Designing a minibinder for a Staphylococcus aureus transcription accessory protein

The starting design is an 81-residue helical minibinder, set against a largely helical piece of the Staphylococcus aureus transcription accessory protein (S1 RNA-binding domain). Every structure and binding outcome here comes from a computer prediction, and none has been measured in the lab.

Target sequence: MQSVEDAIKGAQDIIAEQISDNPKYRTKILKDMYHQGVLTTSKKKNAEDEKGIFEMYYAYSEPIKRIANHRVLAVNRGEKEKVLSVKFEFDTTSVEDFIARQEIIIIM

Starting design: EEDEEADELFDEVVEEAAEKGPPTSEEFFEEIEKLFAKRGPDPEINNKILLLLKKMVKMDEDILPKIVKKLVKKRLKRAKR

The predicted pose of the binder on its target:
């Protein structure tokens, strides 16, 4: 039983939690996701869509900034009806660099 | 164009909520809703941005912890060298 190693891991988890609570990182993620991200939709496994209302969104992808309001409404409705799964995907490299630079300064 | 106005609204609302911001995603989104209630001039742009933010804030709960764990792993690998 490695109690010292468990204590070190516990401290690392606390540090990670503290980093996760920093509102600057939330802001950075949200901005990068919106400006650089892609909205991707797919049909949920075993979902029923009798009339094919959401068929165009079964395998759909578009930059978040370019998506029209009526498509956002349709995608949200399809998700509420449990027909569509919605993901936002973006390159997290800038966020990773931002966090690494901030935490290097704090630690040293 | 109208998209530029939506982009600026998104950035402004996110920054303003973060400055006054409670720590949880739910409290952060509640502040965003308050900011939109005060604006009110273009309901279509407001609805678009509000709906997107609601989904993005939920997804952020999973994204940031994964990034932090990735960075911690990278730091441990460098320390072994």
């Amino acid at each position: 039983m490695q109690s010292v190693e468990d204590a070190i891991k516990g401290a690392q988890d606390i540090i990670a939690e503290q980093i996760s609570d920093n509102p600057k990182y939330r802001t950075k993620i949200l901005k990068d996701m919106y400006h650089q991200g892609v909205l991707t939709t797919s049909k949920k496994k075993n979902a029923e869509d009798e009339k094919g209302i959401f068929e165009m969104y079964y395998a759909y992808s578009e930059p978040i900034k370019r998506i029209a309001n009526h498509r956002v409404l349709a995608v949200n409705r399809g998700e509420k009806e449990k027909v569509l799964s919605v993901k936002f995907e973006f390159d997290t490299t800038s966020v990773e660099d931002f966090i690494a630079r901030q935490e290097i300064i704090i630690i040293m | 164009e109208e998209d530029e106005e939506a982009d600026e609204l998104f950035d402004e609302v996110v920054e303003e909520a973060a400055e006054k911001g409670p720590p949880t995603s739910e409290e952060f989104f509640e502040e965003i809703e308050k900011l939109f209630a005060k604006r009110g001039p273009d309901p279509e742009i407001n609805n678009k941005i509000l709906l997107l933010l609601k989904k993005m804030v939920k997804m952020d709960e999973d994204i940031l912890p994964k990034i932090v764990k990735k960075l911690v792993k990278k730091r441990l690998k460098r320390a072994k060298r």

The binder's first helix lies along target T27, L30, K31, Y34 and H35, and F28 on its second helix rests on target R26 and L30. The long third helix supplies the rest of the interface. Its L52 and M56 meet target F88, while its L64, I67, V68 and L71 cover a mostly nonpolar stretch that includes target I19, I29, V95 and I99.

1. What is the verdict on L52->I with M59->E? Detrimental, by prediction. In the starting design, binder L52 sits against target I64, V72 and F88, and binder M59 against target K87 and F88. The mutant cannot be placed with confidence, so its contacts are unknown. A reshaped side chain and a new charge may each disturb the packing around that aromatic ring.

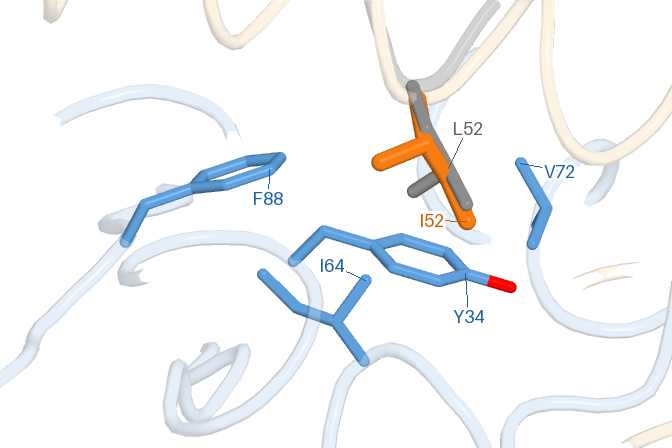
Binder L52->I near target Y34, I64, V72 and F88, with the old side chain gray, the new one orange and target residues blue. Only one of the repeated predictions is pictured each time, with dashes for its possible hydrogen bonds; the text counts only contacts that most of the models share.

2. Is predicted binding lower or higher after F28->W and V68->Y? Lower. Binder F28 leans on target R26 and L30, and binder V68 fits against target A16 and I19. Both replacements are bulkier, and no reliable pose emerges. Crowding is plausible, particularly where tyrosine replaces a small valine.

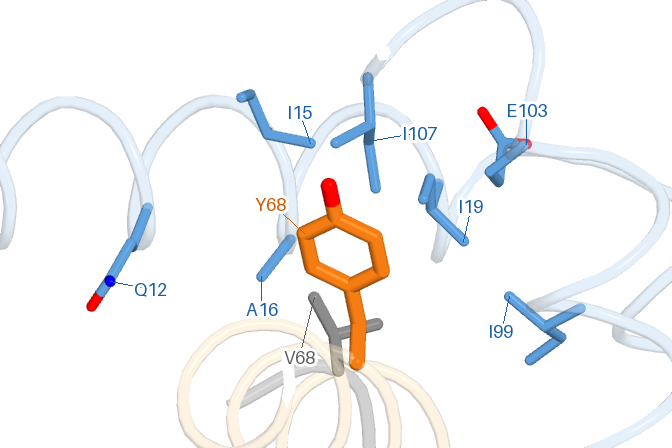
Binder V68->Y with target residues including A16, I19 and I99.

3. Does binding get worse or better with D11->W and M59->I? Worse, most likely, as the model no longer settles on a binding position. Binder D11 lies against target K31 and hydrogen-bonds to target H35, and tryptophan is a poor substitute for a small acid there. The mutation at binder 59, beside target F88, could also contribute.

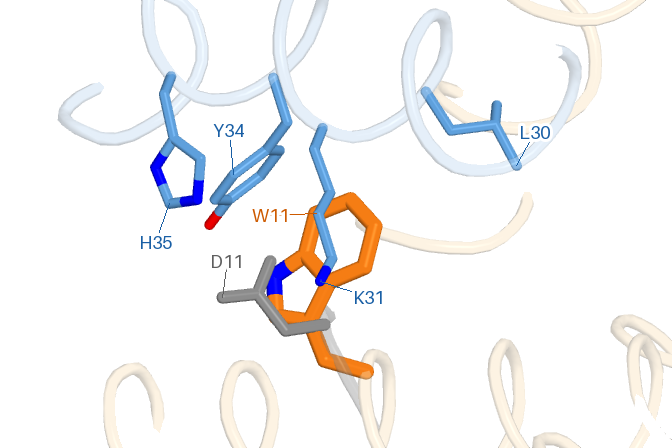
Binder D11->W beside target L30, K31, Y34 and H35.

4. How would D11->Y and A18->D change engagement with the target? They are predicted to weaken it, leaving the pose uncertain. Binder A18 only grazes target P23 and T27, whereas binder D11 has a defined role at target K31 and H35. Losing that aspartate is again a suspect, though an acid at 18 could also unsettle the helix.

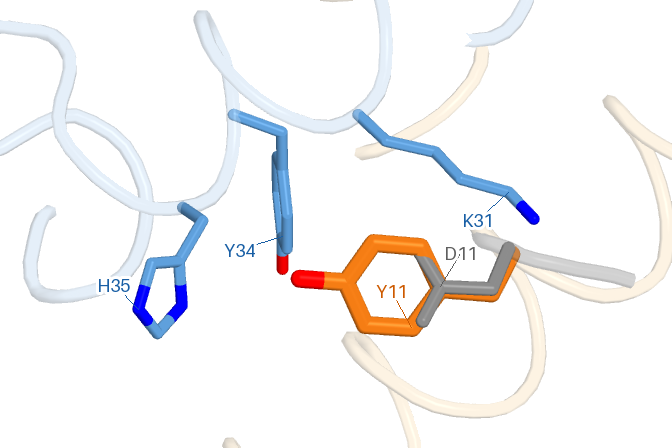
Binder D11->Y beside target K31, Y34 and H35.

5. What is the verdict on F10->M, D11->E and L64->D? Strongly detrimental in the model, with no dependable pose. Binder F10 gives up the ring that meets target L30 and Y34, and binder D11 grows longer beside target H35. Binder L64, which nestles among target S20, Y25 and I29, becomes an acid. Burying that charge is probably costly, although the three effects cannot be separated.

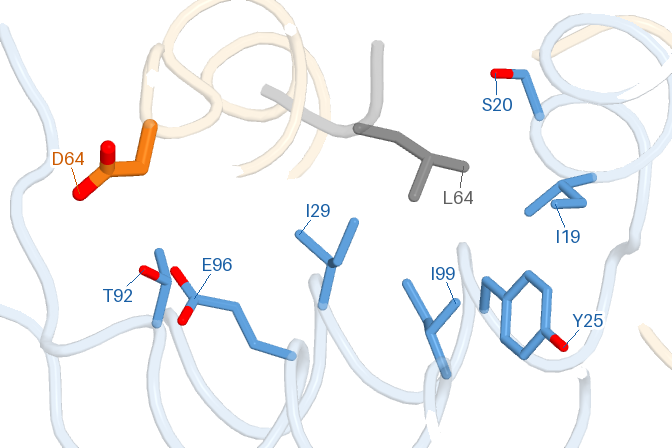
Binder L64->D, laid onto the earlier design's pose, with target residues including S20, Y25 and I29.

6. Is modelled binding lower or higher after T24->D, F28->I and M59->E? Lower, and the docking is again unresolved. Binder T24 hardly reaches target R26, but binder F28 rests on R26 and L30, a surface isoleucine may cover less well. Glutamate at binder 59 also reappears next to target F88. The starting design remains the best design so far.

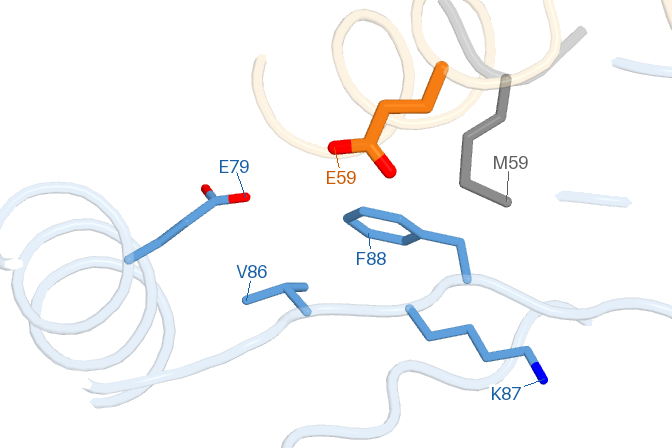
Binder M59->E near target E79, V86, K87 and F88.

7. Does binding get worse or better with I49->F and V72->L? Better, the prediction says, and both mutations carry forward in the best design so far. Binder 49 keeps its contact with target Y34, now through an aromatic ring. Binder V72 had no stable partner, but the longer leucine reaches target Q12, I15 and A16. That added nonpolar contact is an appealing explanation, though F49 and small shifts elsewhere may share the credit.

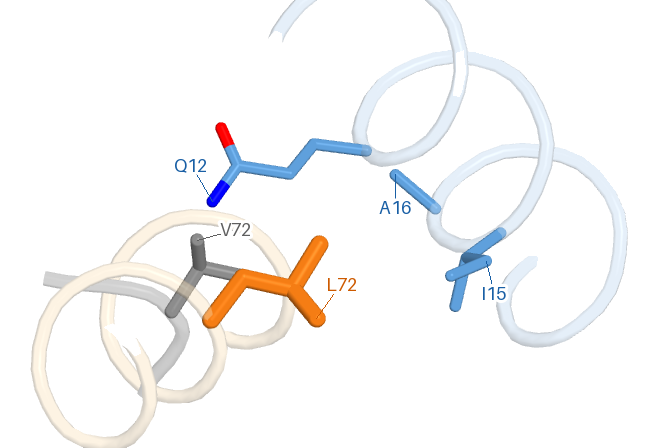
Binder V72->L beside target Q12, I15 and A16.

8. How would L71->N, R75->P and R78->V change engagement? They are expected to weaken it. Binder L71 lies on target E96 and I99, while asparagine only brushes E96 and A100. Binder R75 hydrogen-bonds to the target backbone from I105 to M108; proline loses those bonds and tends to break helices. Valine at binder 78 gives up a faint touch on target I107 and M108. Together, the mutations seem to loosen this end of the helix.

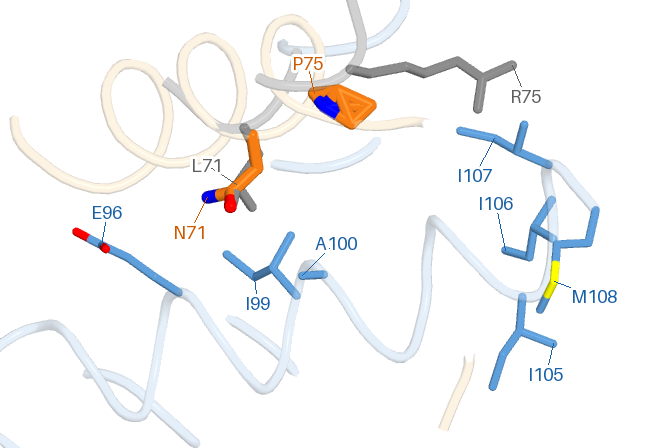
Binder R75->P and L71->N near target E96, I99, A100 and I105 to M108.

9. What is the verdict on L64->A, I67->R and L71->A? Highly detrimental, as computed, with no trustworthy placement. These residues line one face of the binder's third helix, meeting target Y25 and I29, T92 and V95, and E96 and I99, respectively. Trimming both leucines and putting a charge between them probably dismantles a continuous hydrophobic strip.

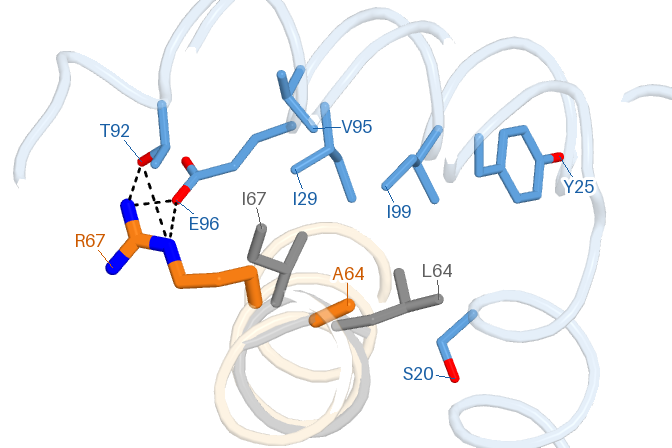
Binder I67->R and L64->A with target residues including Y25, I29, T92 and V95.

10. Is predicted binding lower or higher after K48->P, E61->V and L71->Q? Lower. Proline at binder 48 touches target N69, V72 and L73, but loses the lysine's hydrogen bond to the backbone of target I67 and may strain the helix. Binder 61 loses only a glancing contact with target R26. Glutamine at binder 71 hydrogen-bonds to target E96 but leaves target I99, possibly a poor trade.

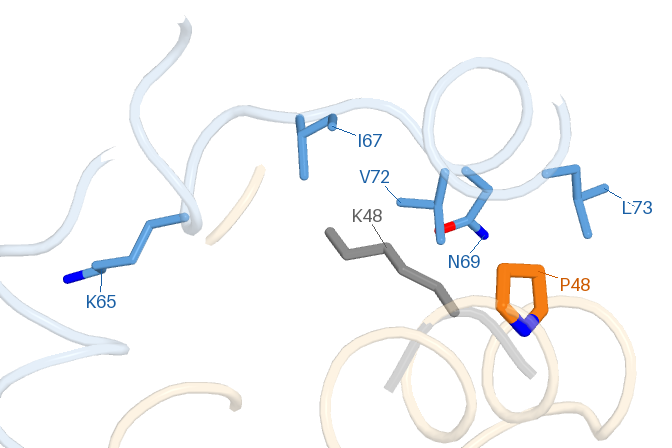
Binder K48->P near target K65, I67, N69, V72 and L73.

11. Does binding get worse or better with D3->Q, L51->I and D60->A? Much better, according to the model, making this the best design so far, with all three mutations retained. Binder D3 had no lasting contact, whereas glutamine hydrogen-bonds to target Y34 and the backbone of target K65. Binder 51 stays on target V72 and swaps target L73 for N76. Alanine at binder 60 keeps target I29 but gives up the salt bridge to target R26, which the binder's P22 backbone and F28 now contact. That salt bridge appears dispensable, but no single mutation can claim the gain.

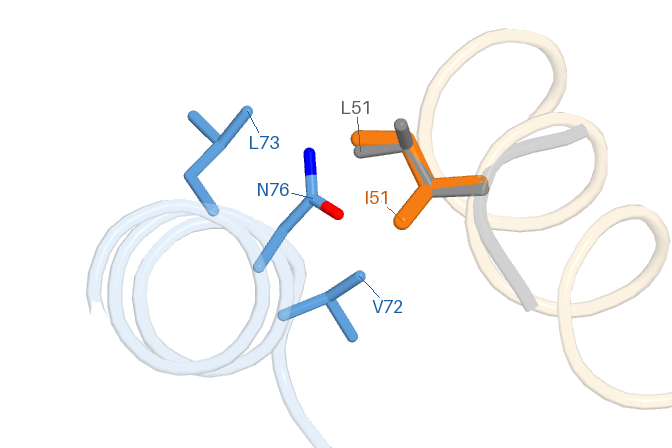
Binder L51->I beside target V72, L73 and N76.

12. How would K69->Q and K74->H change engagement? They leave predicted engagement essentially unchanged, and neither is kept. Binder 69 exchanges a salt bridge with target D13 for a hydrogen bond and still touches target A16. Binder 74 loses only a marginal contact with target E96. One polar interaction seems to stand in adequately for the other.

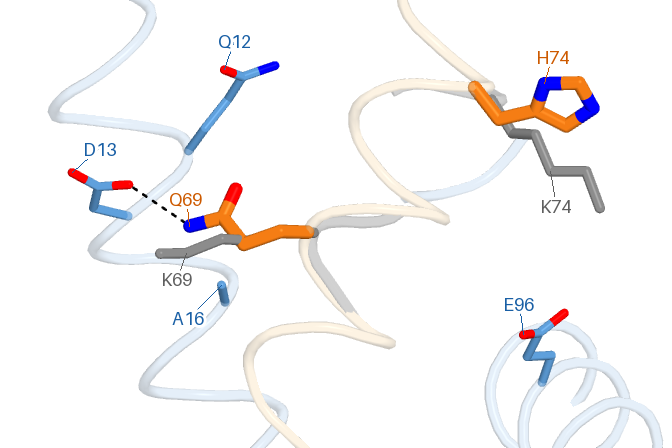
Binder K69->Q and K74->H near target Q12, D13, A16 and E96.

13. What is the verdict on E44->Y, V68->T and R75->L? Detrimental, the model suggests. Binder 44 still meets target N69. Threonine at binder 68 keeps target A16 and I19 and adds a hydrogen bond to target S20. Binder R75 has no consistent partner in the best design so far, and leucine merely skims target I104. The contacts do not explain the decline, though partly burying a hydroxyl at 68 could carry a cost.

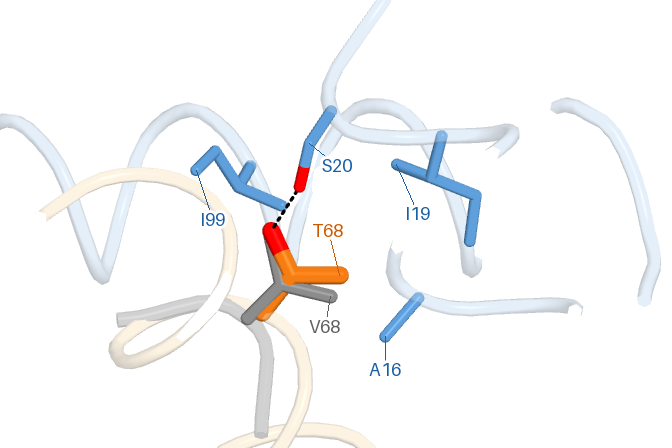
Binder V68->T beside target A16, I19, S20 and I99.

14. Is computed binding lower or higher after E15->D and M59->I? Higher, so both mutations join the best design so far. The shorter acid at binder 15 keeps its salt bridge to target K31 with less packing. Isoleucine at binder 59 meets target M33 and F88, as methionine now does, and binder M56 picks up target L30. The contacts change too little to give a clear reason. The result does suggest that D11->W was the greater liability in design 3, although the surrounding sequence has since changed.

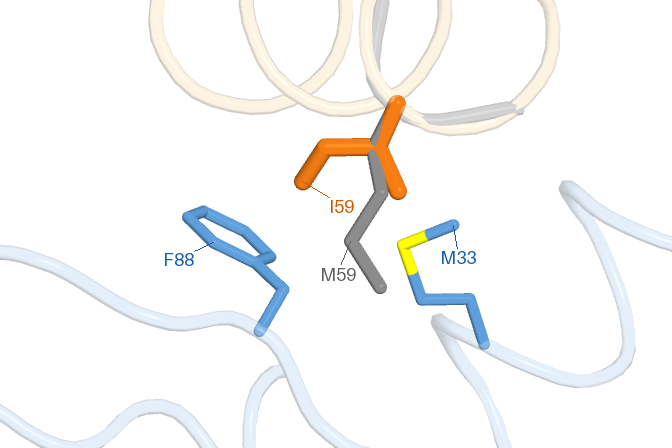
Binder M59->I beside target M33 and F88.

15. Does binding get worse or better with A18->Y and R75->K? Worse, by prediction. Tyrosine at binder 18 reaches target P23 and K24, while the binder's P22 backbone loses its hydrogen bond to target R26. In the best design so far, binder R75 hydrogen-bonds to the backbone of target I105 and M108, but lysine only rests on target I107. Keeping the charge may not replace arginine's broader hydrogen-bonding group.

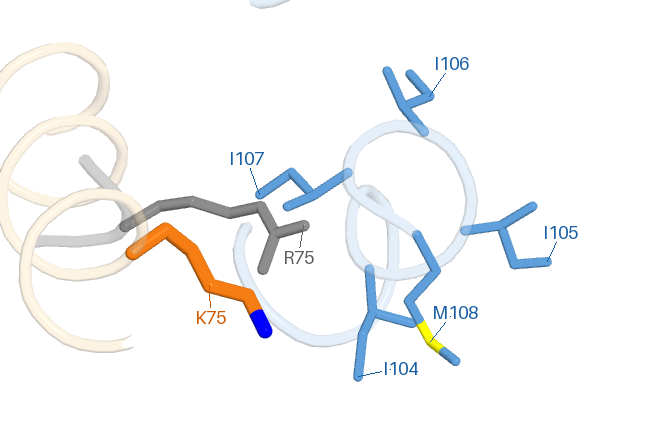
Binder R75->K near target I104 to M108.

16. How would Q3->Y and L71->H change engagement? They weaken it in the model. Tyrosine at binder 3 loses the hydrogen bond to the backbone of target K65 and scarcely touches K65 or R66. Histidine at binder 71 leaves target E96, I99 and I106 for A100 and E103. Either loss could matter, and once again a replacement for L71 fails to hold target I99.

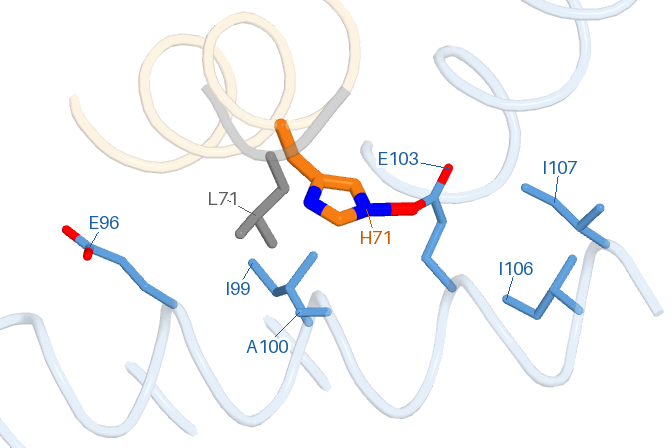
Binder L71->H with target residues including E96, I99, A100, E103 and I106.

The best design overall is design 14, which carries D3->Q, E15->D, I49->F, L51->I, M59->I, D60->A and V72->L. Its interface is modelled with confidence, and its predicted binding is far better than that of the starting design.

Final design: EEQEEADELFDEVVDEAAEKGPPTSEEFFEEIEKLFAKRGPDPEINNKFLILLKKMVKIAEDILPKIVKKLLKKRLKRAKR

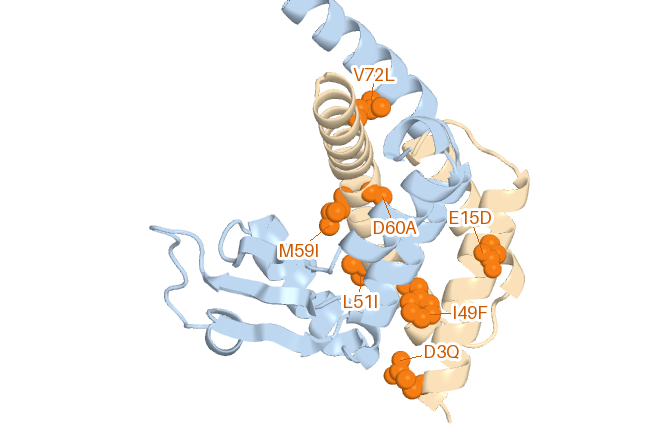
The final complex, with the target pale blue, the binder pale orange and side chains that differ from the start as orange spheres.

So what does this target want? The predictions favor a long nonpolar face on the binder's third helix. Binder F49 meets target Y34, and binder L52, M56 and I59 surround target F88. Binder I63, L64, I67, V68 and L71 cover the stretch around target I19, I29 and I99, with binder L72 extending it to target I15. On the other helices, binder F10, V14 and F28 gather around target L30.

Around that core, the predictions favor specific polar partners: binder Q3 for the backbone of target K65, D7 for target Y34 and K65, D11 for target H35 and D15 for target K31. Binder K48, K55 and K70 serve the backbone of target I67, target E79 and target E96, respectively. Arginine is favored at binder 75, although its hold on the target's tail varies between models. Binder 60 does not appear to need a charge, and binder 69 tolerates glutamine.

The predictions argue against shrinking binder L64 or L71 or making them polar, placing charges at binder 59 or 67, putting bulky rings at binder 11 or 68, and introducing proline into the third helix. Every design changes several residues at once, so these preferences are inferences, firmest where the same position recurs.